Engineer: The target is the molybdopterin synthase sulfur carrier subunit from Synechococcus.

Target sequence: MTTATVRVLLFGRLREEHGWRERRVELPRPATTAAQLQEALGIHCPGLRWAVNQDFAPPDHLLQPDDELAFLPPITGG

Starting nanobody, numbered sequentially: EVQLVESGGGLVQAGGSLRLSCVASGITISDDLLAWYRQPPGNERDWVATIHRVGTTYADSVKGRFTVSRDNAKNTLYLQMNSLEPEDTATYYCWDITDQIWGQGTLVTVSS

The predicted pose of the binder on its target:
Amino acid sequence: MTTATVRVLLFGRLREEHGWRERRVELPRPATTAAQLQEALGIHCPGLRWAVNQDFAPPDHLLQPDDELAFLPPITGG
Amino acid sequence: EVQLVESGGGLVQAGGSLRLSCVASGITISDDLLAWYRQPPGNERDWVATIHRVGTTYADSVKGRFTVSRDNAKNTLYLQMNSLEPEDTATYYCWDITDQIWGQGTLVTVSS
Repeated sequence: MTTATVRVLLFGRLREEHGWRERRVELPRPATTAAQLQEALGIHCPGLRWAVNQDFAPPDHLLQPDDELAFLPPITGG
Repeated sequence: EVQLVESGGGLVQAGGSLRLSCVASGITISDDLLAWYRQPPGNERDWVATIHRVGTTYADSVKGRFTVSRDNAKNTLYLQMNSLEPEDTATYYCWDITDQIWGQGTLVTVSS
């Protein structure tokens, strides 16, 4: 099934840099990790944290259909 | 009718160059989040490069050799591939992540 999608949320400076805050994204392959989807989306952010379904997750977390994946940059000004 | 069509693949000797094109119809790709992927024979689809409004990113294996660009007037995404190696042999796909559409692929074969 090639129709698996996840909701991707950007926070902080990522919203301004990329020009969006929320997007539904198809997984590029059946076994896609949070880090692999970050890579596909062109997101580079030192100190980035990932949350899946509102819980912090490691970068190698395998995404499931309809997961919510948030990219959380470090706080830089306060 | 919405589609992405890749072209420019073929047989090339190691050290050679190719430019792949991905032409969009039925949608406009300006400012879209776009990526190139490749699938080597018998292997999984691998990320190659991504272009978005603030810049481009590349897989380590292609940095310095491949360049992504976009021509909004022609509604076309390009992949310039230089210094090709046999390990670059694959079917190359473009993906419009914003509109969630894949192309059908173009085969690149690099002979030693």

Analyst: Every structure and outcome here comes from prediction rather than measurement.

Engineer: The first trial is Leu33Ile, in the binder's CDR1. What happens?

Analyst: Leu33 rests against target Leu41. The variant is predicted to bind better and becomes the current lead. Ile33 keeps that contact and adds target Trp20, so its branching probably suits this hydrophobic patch. Elsewhere, binder Arg53 gains a hydrogen bond to the backbone of target Glu17, and binder Val54 meets target His18.

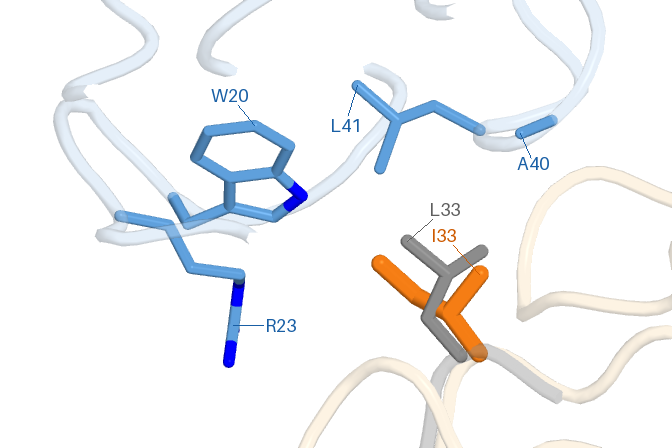
Leu33Ile, with the old side chain gray, the new one orange, and target Trp20, Arg23, Ala40 and Leu41 blue. Dashes in these pictures mark polar contacts in a single prediction; the text goes by what most predictions agree on, which may be fewer bonds.

Engineer: What about Arg53Leu, in CDR2?

Analyst: Besides bonding to Glu17, Arg53 lies against target His18 and Gly19. The mutation is expected to hurt. Leu53 finds no lasting contact, and binder His52 and Val54 both lose target His18. Arginine's reach and hydrogen bonding may hold this loop against the end of the target helix.

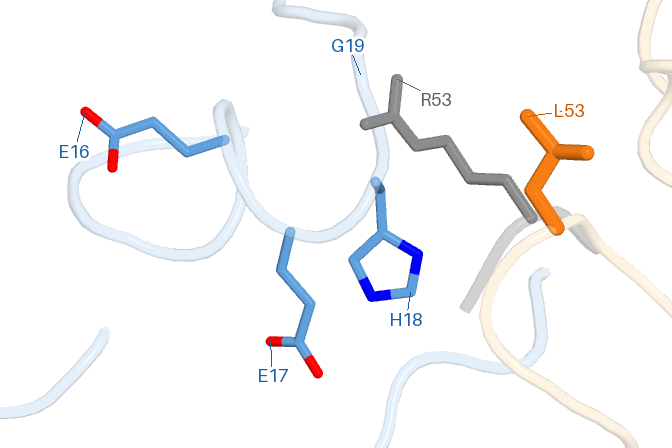
Arg53Leu beside target Glu16, Glu17, His18 and Gly19.

Engineer: And Ile33Arg, in CDR1?

Analyst: Ile33 touches target Trp20 and Leu41. This variant is a far poorer predicted binder than the current lead. No reliable binding pose emerges, plausibly because a long, charged side chain is costly to bury against those hydrophobic residues.

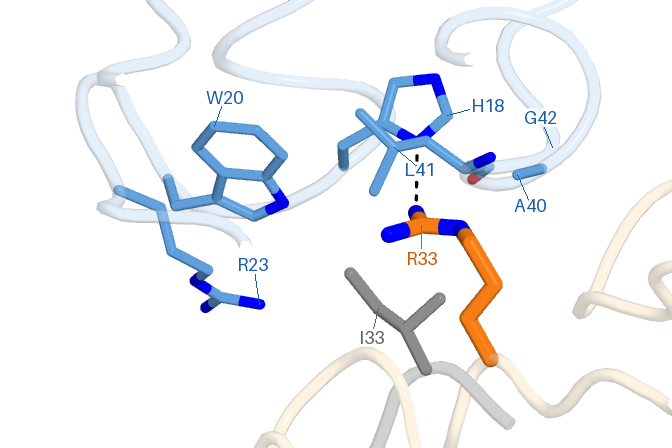
Ile33Arg with nearby target residues, including Trp20, Arg23 and Leu41.

Engineer: How do Thr50Ser in CDR2 and Thr98Ser in CDR3 fare together?

Analyst: Thr50 hydrogen-bonds to the backbone of target Ala40 and touches Ala40 and Gly42, while Thr98 only grazes target Arg23. The predicted effect is strongly negative, and the binder cannot be placed with confidence. Each serine keeps a hydroxyl but lacks a methyl group. Lost packing at position 50 is a reasonable suspect, though the pair leaves the blame unresolved.

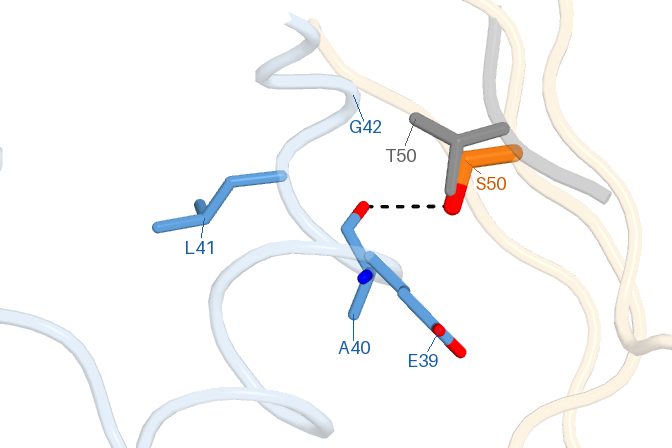
Thr50Ser beside target Glu39, Ala40, Leu41 and Gly42.

Engineer: What do His52Ile and Arg53Tyr do in CDR2?

Analyst: His52 contacts target His18 and Gly42, bonding to the latter's backbone. Arg53 bonds to target Glu17 and touches His18 and Gly19. The pair is predicted to destabilize the complex greatly, leaving no dependable pose. Both backbone hydrogen bonds may be lost, but the two effects cannot be separated.

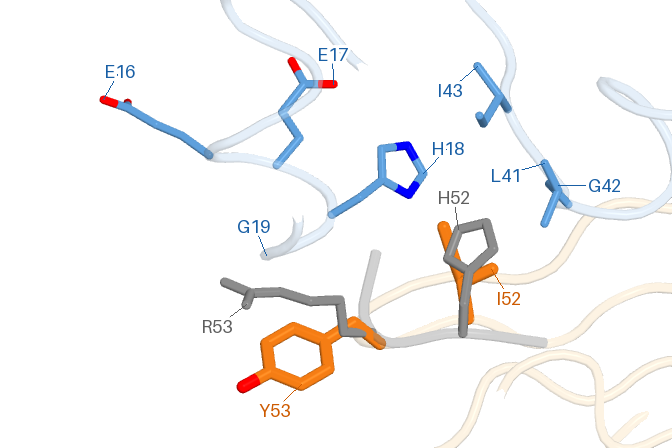
His52Ile and Arg53Tyr laid onto the earlier design's pose, near target Glu17, His18, Gly19 and Gly42.

Engineer: And Trp95His with Thr98Leu, both in CDR3?

Analyst: Trp95 lies against target Glu26 and Pro28, and Thr98 brushes target Arg23. The variant is predicted to bind far worse, and its placement is uncertain. Histidine may offer too little ring surface to the proline, although leucine could also contribute.

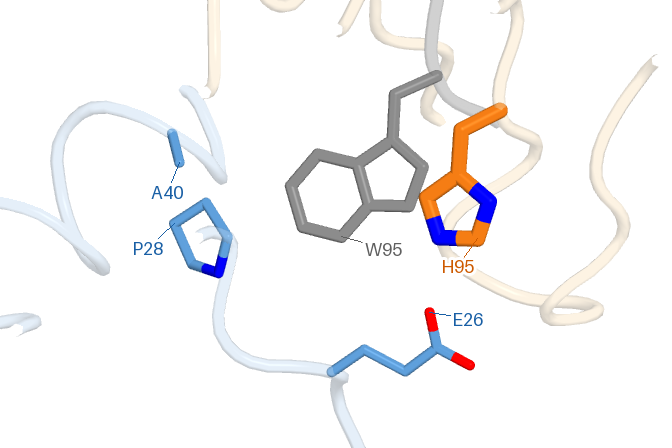
Trp95His beside target Glu26, Pro28 and Ala40.

Engineer: What about Asp99Asn, in the same loop?

Analyst: Asp99 has no persistent contact with the target. The mutation is expected to help, and it joins Ile33 in the current lead. Asn99 has no persistent contact either, so contacts don't explain the gain. Removing a negative charge might ease the approach to a site with several glutamates.

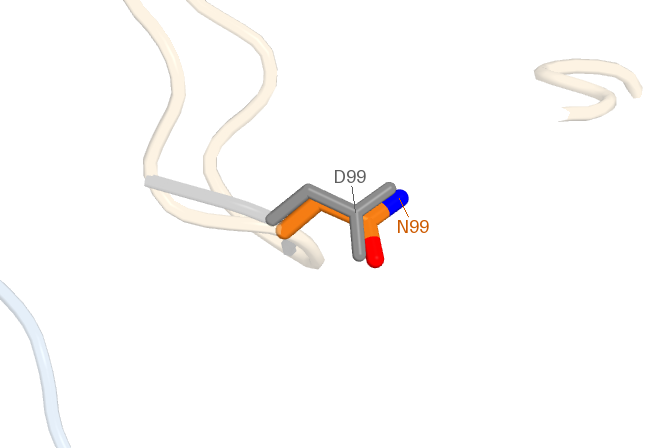
Asp99Asn, with no target residue close enough to draw.

Engineer: This trial pairs Ile33Asp in CDR1 with Gln100Leu in CDR3. What is predicted?

Analyst: Ile33 sits on target Trp20 and Leu41. Gln100 touches target Val25 and Glu26 and bonds to the Glu26 backbone. The result is a much poorer predicted binder, with no trustworthy pose. Aspartate would put charge on the hydrophobic patch, as arginine would, and leucine's side chain cannot hydrogen-bond. Either could be responsible.

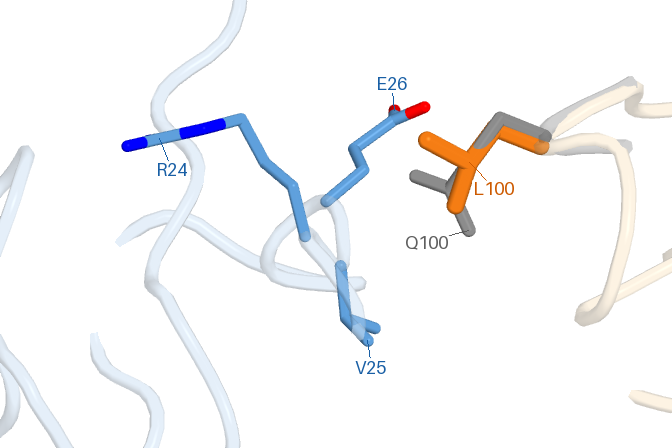
Gln100Leu laid onto the earlier design's pose, beside target Arg24, Val25 and Glu26.

Engineer: How does Ile97Val fare, in CDR3?

Analyst: Ile97 rests on target Ala40. The predicted effect is negative. Val97 only skims target Val25, Ala40 and Leu41, and binder Arg53 loses target Gly19. Binder Trp47 and Thr50 gain hydrogen bonds to the backbone of target Glu39, but these apparently fail to offset the shorter side chain's looser fit.

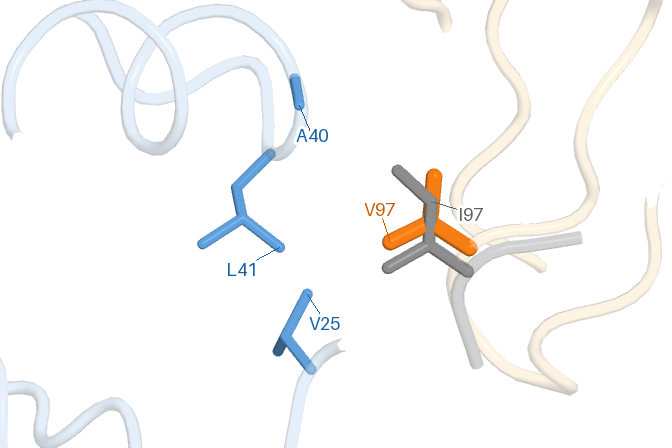
Ile97Val beside target Val25, Ala40 and Leu41.

Engineer: And His52Asn in CDR2 with Gln100Asn in CDR3?

Analyst: His52 touches target His18 and Gly42, Gln100 touches target Val25 and Glu26, and each bonds to the backbone. The pair is predicted to stabilize the complex, and both enter the current lead. Asn52 bonds to the backbones of target Leu41 and Gly42, Asn100 bonds to target Glu26, and binder Thr50 now also touches Leu41. A compact amide may fit the backbone near Gly42 better than a ring, but this trial alone cannot assign the credit.

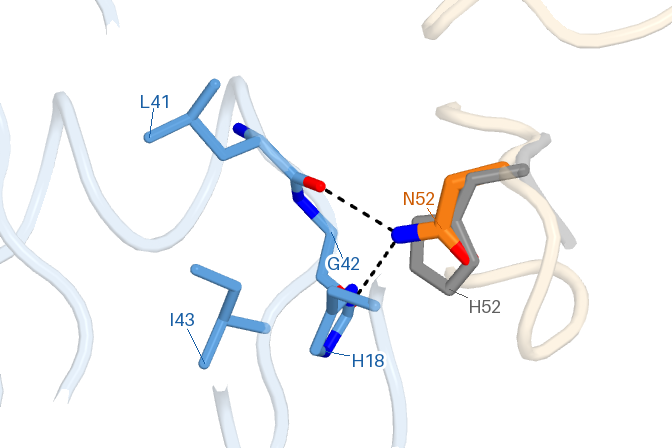
His52Asn beside target His18, Leu41, Gly42 and Ile43.

Engineer: What does Thr50Asp do, in CDR2?

Analyst: Thr50 nestles against target Ala40, Leu41 and Gly42, bonding to the Ala40 backbone. The mutation is expected to hurt badly, and no credible pose remains. Aspartate probably brings a negative charge close to backbone carbonyls, where threonine can donate a hydrogen bond.

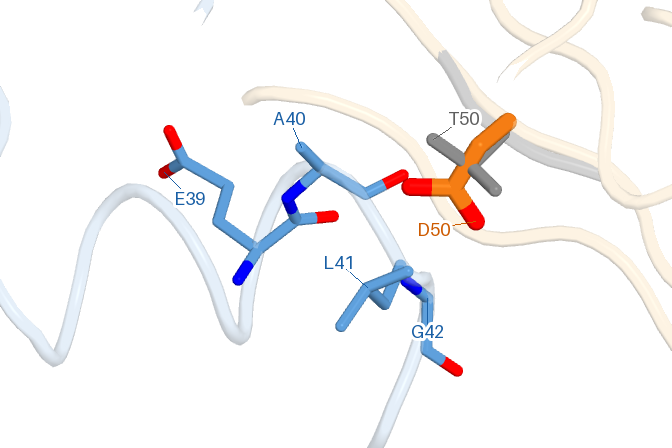
Thr50Asp laid onto the earlier design's pose, near target Glu39, Ala40, Leu41 and Gly42.

Engineer: And Val54Phe, further along that loop?

Analyst: Val54 leans on target Glu17 and His18. The variant is predicted to bind worse. Phe54 touches the same two residues, so the contacts offer no clear explanation; the ring adds bulk without finding a new partner.

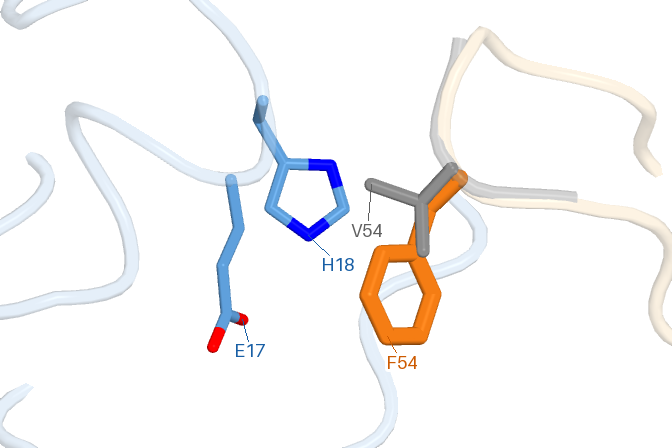
Val54Phe beside target Glu17 and His18.

Engineer: What about Thr28Asp, in CDR1?

Analyst: Binder Thr28 makes no sustained target contact. Predicted binding is essentially unchanged, so the current lead keeps threonine. Asp28 also stays off the target, which probably explains why the charge is tolerated.

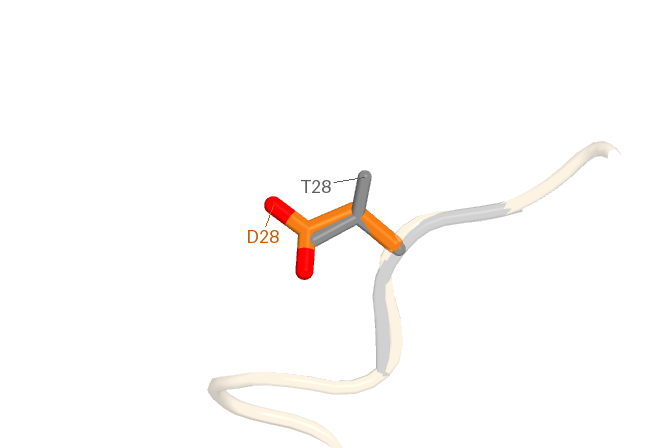
Thr28Asp, with no target residue near enough to show.

Engineer: Asn100Gln restores the original CDR3 residue. What follows?

Analyst: Asn100 touches and hydrogen-bonds to target Glu26. The predicted effect is about neutral, and Asn100 stays. Gln100 again contacts target Val25 and Glu26 and bonds to the Glu26 backbone. Since either amide serves, the earlier paired gain most likely comes from His52Asn.

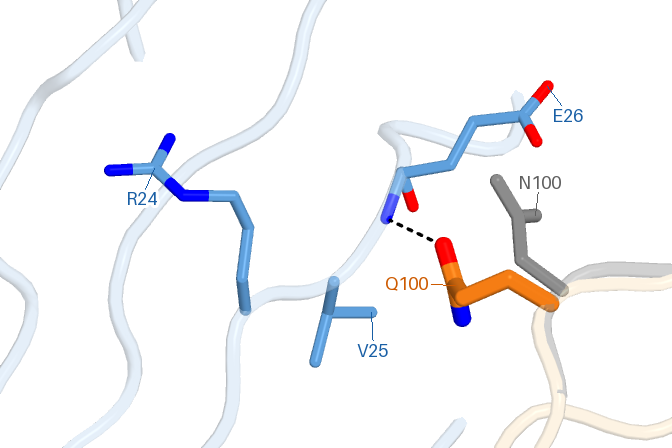
Asn100Gln beside target Arg24, Val25 and Glu26.

Engineer: How about Asn52Tyr, in CDR2?

Analyst: Asn52 bonds to the backbones of target Leu41 and Gly42. Tyrosine is predicted to destabilize the complex severely, with no convincing pose. Its large ring probably crowds the site and carries its hydroxyl too far out to replace those bonds.

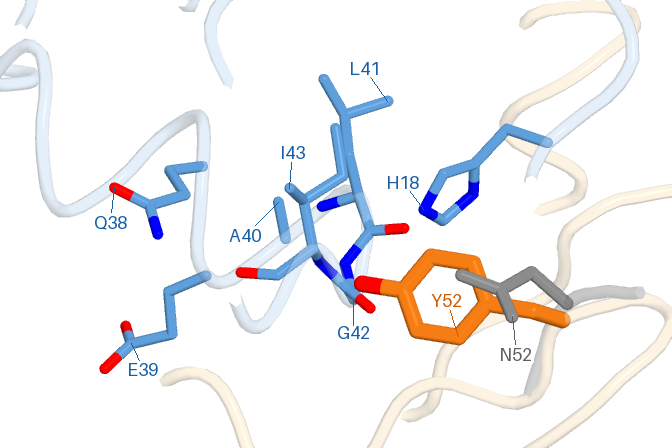
Asn52Tyr laid onto the earlier design's pose, near target residues including His18, Leu41 and Gly42.

Engineer: And Asn52Gly in CDR2 with Ile97Val in CDR3?

Analyst: Asn52 supplies those two backbone bonds, and Ile97 contacts target Ala40. This is a far poorer predicted binder. Gly52 has no stable contact, Val97 only brushes target Val25, Ala40 and Leu41, and binder Arg53 loses its bond to target Glu17. Ile97Val alone costs less in an earlier lead, suggesting that removing the Asn52 side chain adds to the damage.

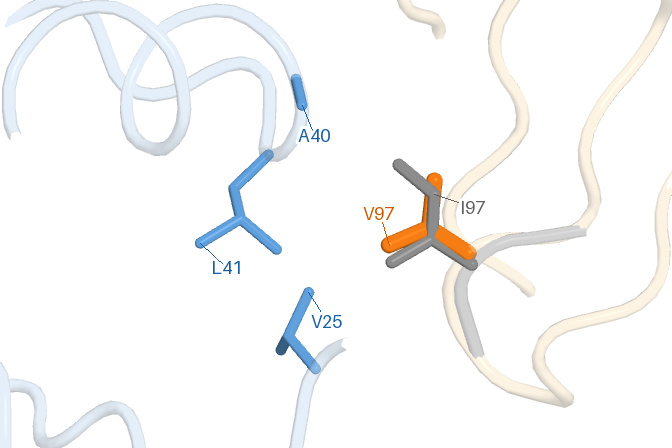
Ile97Val in the paired variant, beside target Val25, Ala40 and Leu41.

Engineer: What happens with Thr50Val, in CDR2?

Analyst: Thr50 touches target Ala40, Leu41 and Gly42 and bonds to the Ala40 backbone. The variant is predicted to bind much worse. Val50 still touches Ala40 and Leu41 but loses Gly42 and the hydrogen bond, and other binder contacts shift. Valine is nearly threonine's shape, which points to the hydroxyl as important. The serine variant hints that a hydroxyl alone may not suffice, though it carries a second mutation.

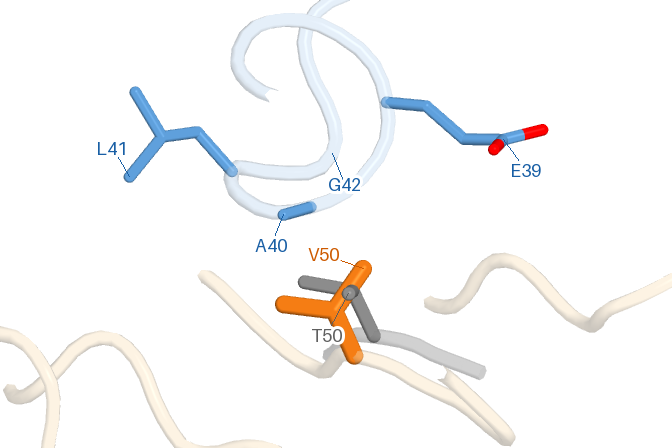
Thr50Val beside target Glu39, Ala40, Leu41 and Gly42.

Engineer: Which design is best overall?

Analyst: The current lead, carrying Leu33Ile, His52Asn, Asp99Asn and Gln100Asn. It is predicted to bind far better than the starting nanobody, with a confidently modelled interface.

Final sequence: EVQLVESGGGLVQAGGSLRLSCVASGITISDDILAWYRQPPGNERDWVATINRVGTTYADSVKGRFTVSRDNAKNTLYLQMNSLEPEDTATYYCWDITNNIWGQGTLVTVSS

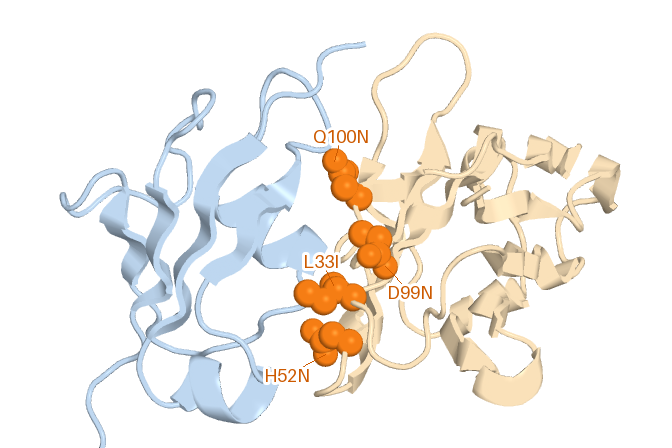
The final complex, with the target pale blue, the binder pale orange and side chains that differ from the start as orange spheres.

Engineer: So what does this target want from a binder?

Analyst: The predictions favor compact polar side chains that hydrogen-bond to the target backbone from Ala40 to Gly42: threonine at binder position 50 and asparagine at 52. Beside them they favor hydrophobic packing, with binder Ile33 on target Trp20 and Leu41, and binder Ile97 on target Ala40. At target Glu17 and His18, they prefer a long hydrogen-bond donor, binder Arg53, next to a modestly sized Val54.

Binder Tyr37, Trp95 and Trp102 surround target Pro28 with aromatic rings, and binder Asp46 forms a salt bridge with target Arg29, though no trial isolates these. Either amide suits binder position 100, and neutral asparagine is preferred to aspartate at 99.

The predictions argue against charge at binder positions 33 and 50, losing the hydroxyl at 50, leucine at 53, bulky aromatics at 52 and 54, and a shorter side chain at 97.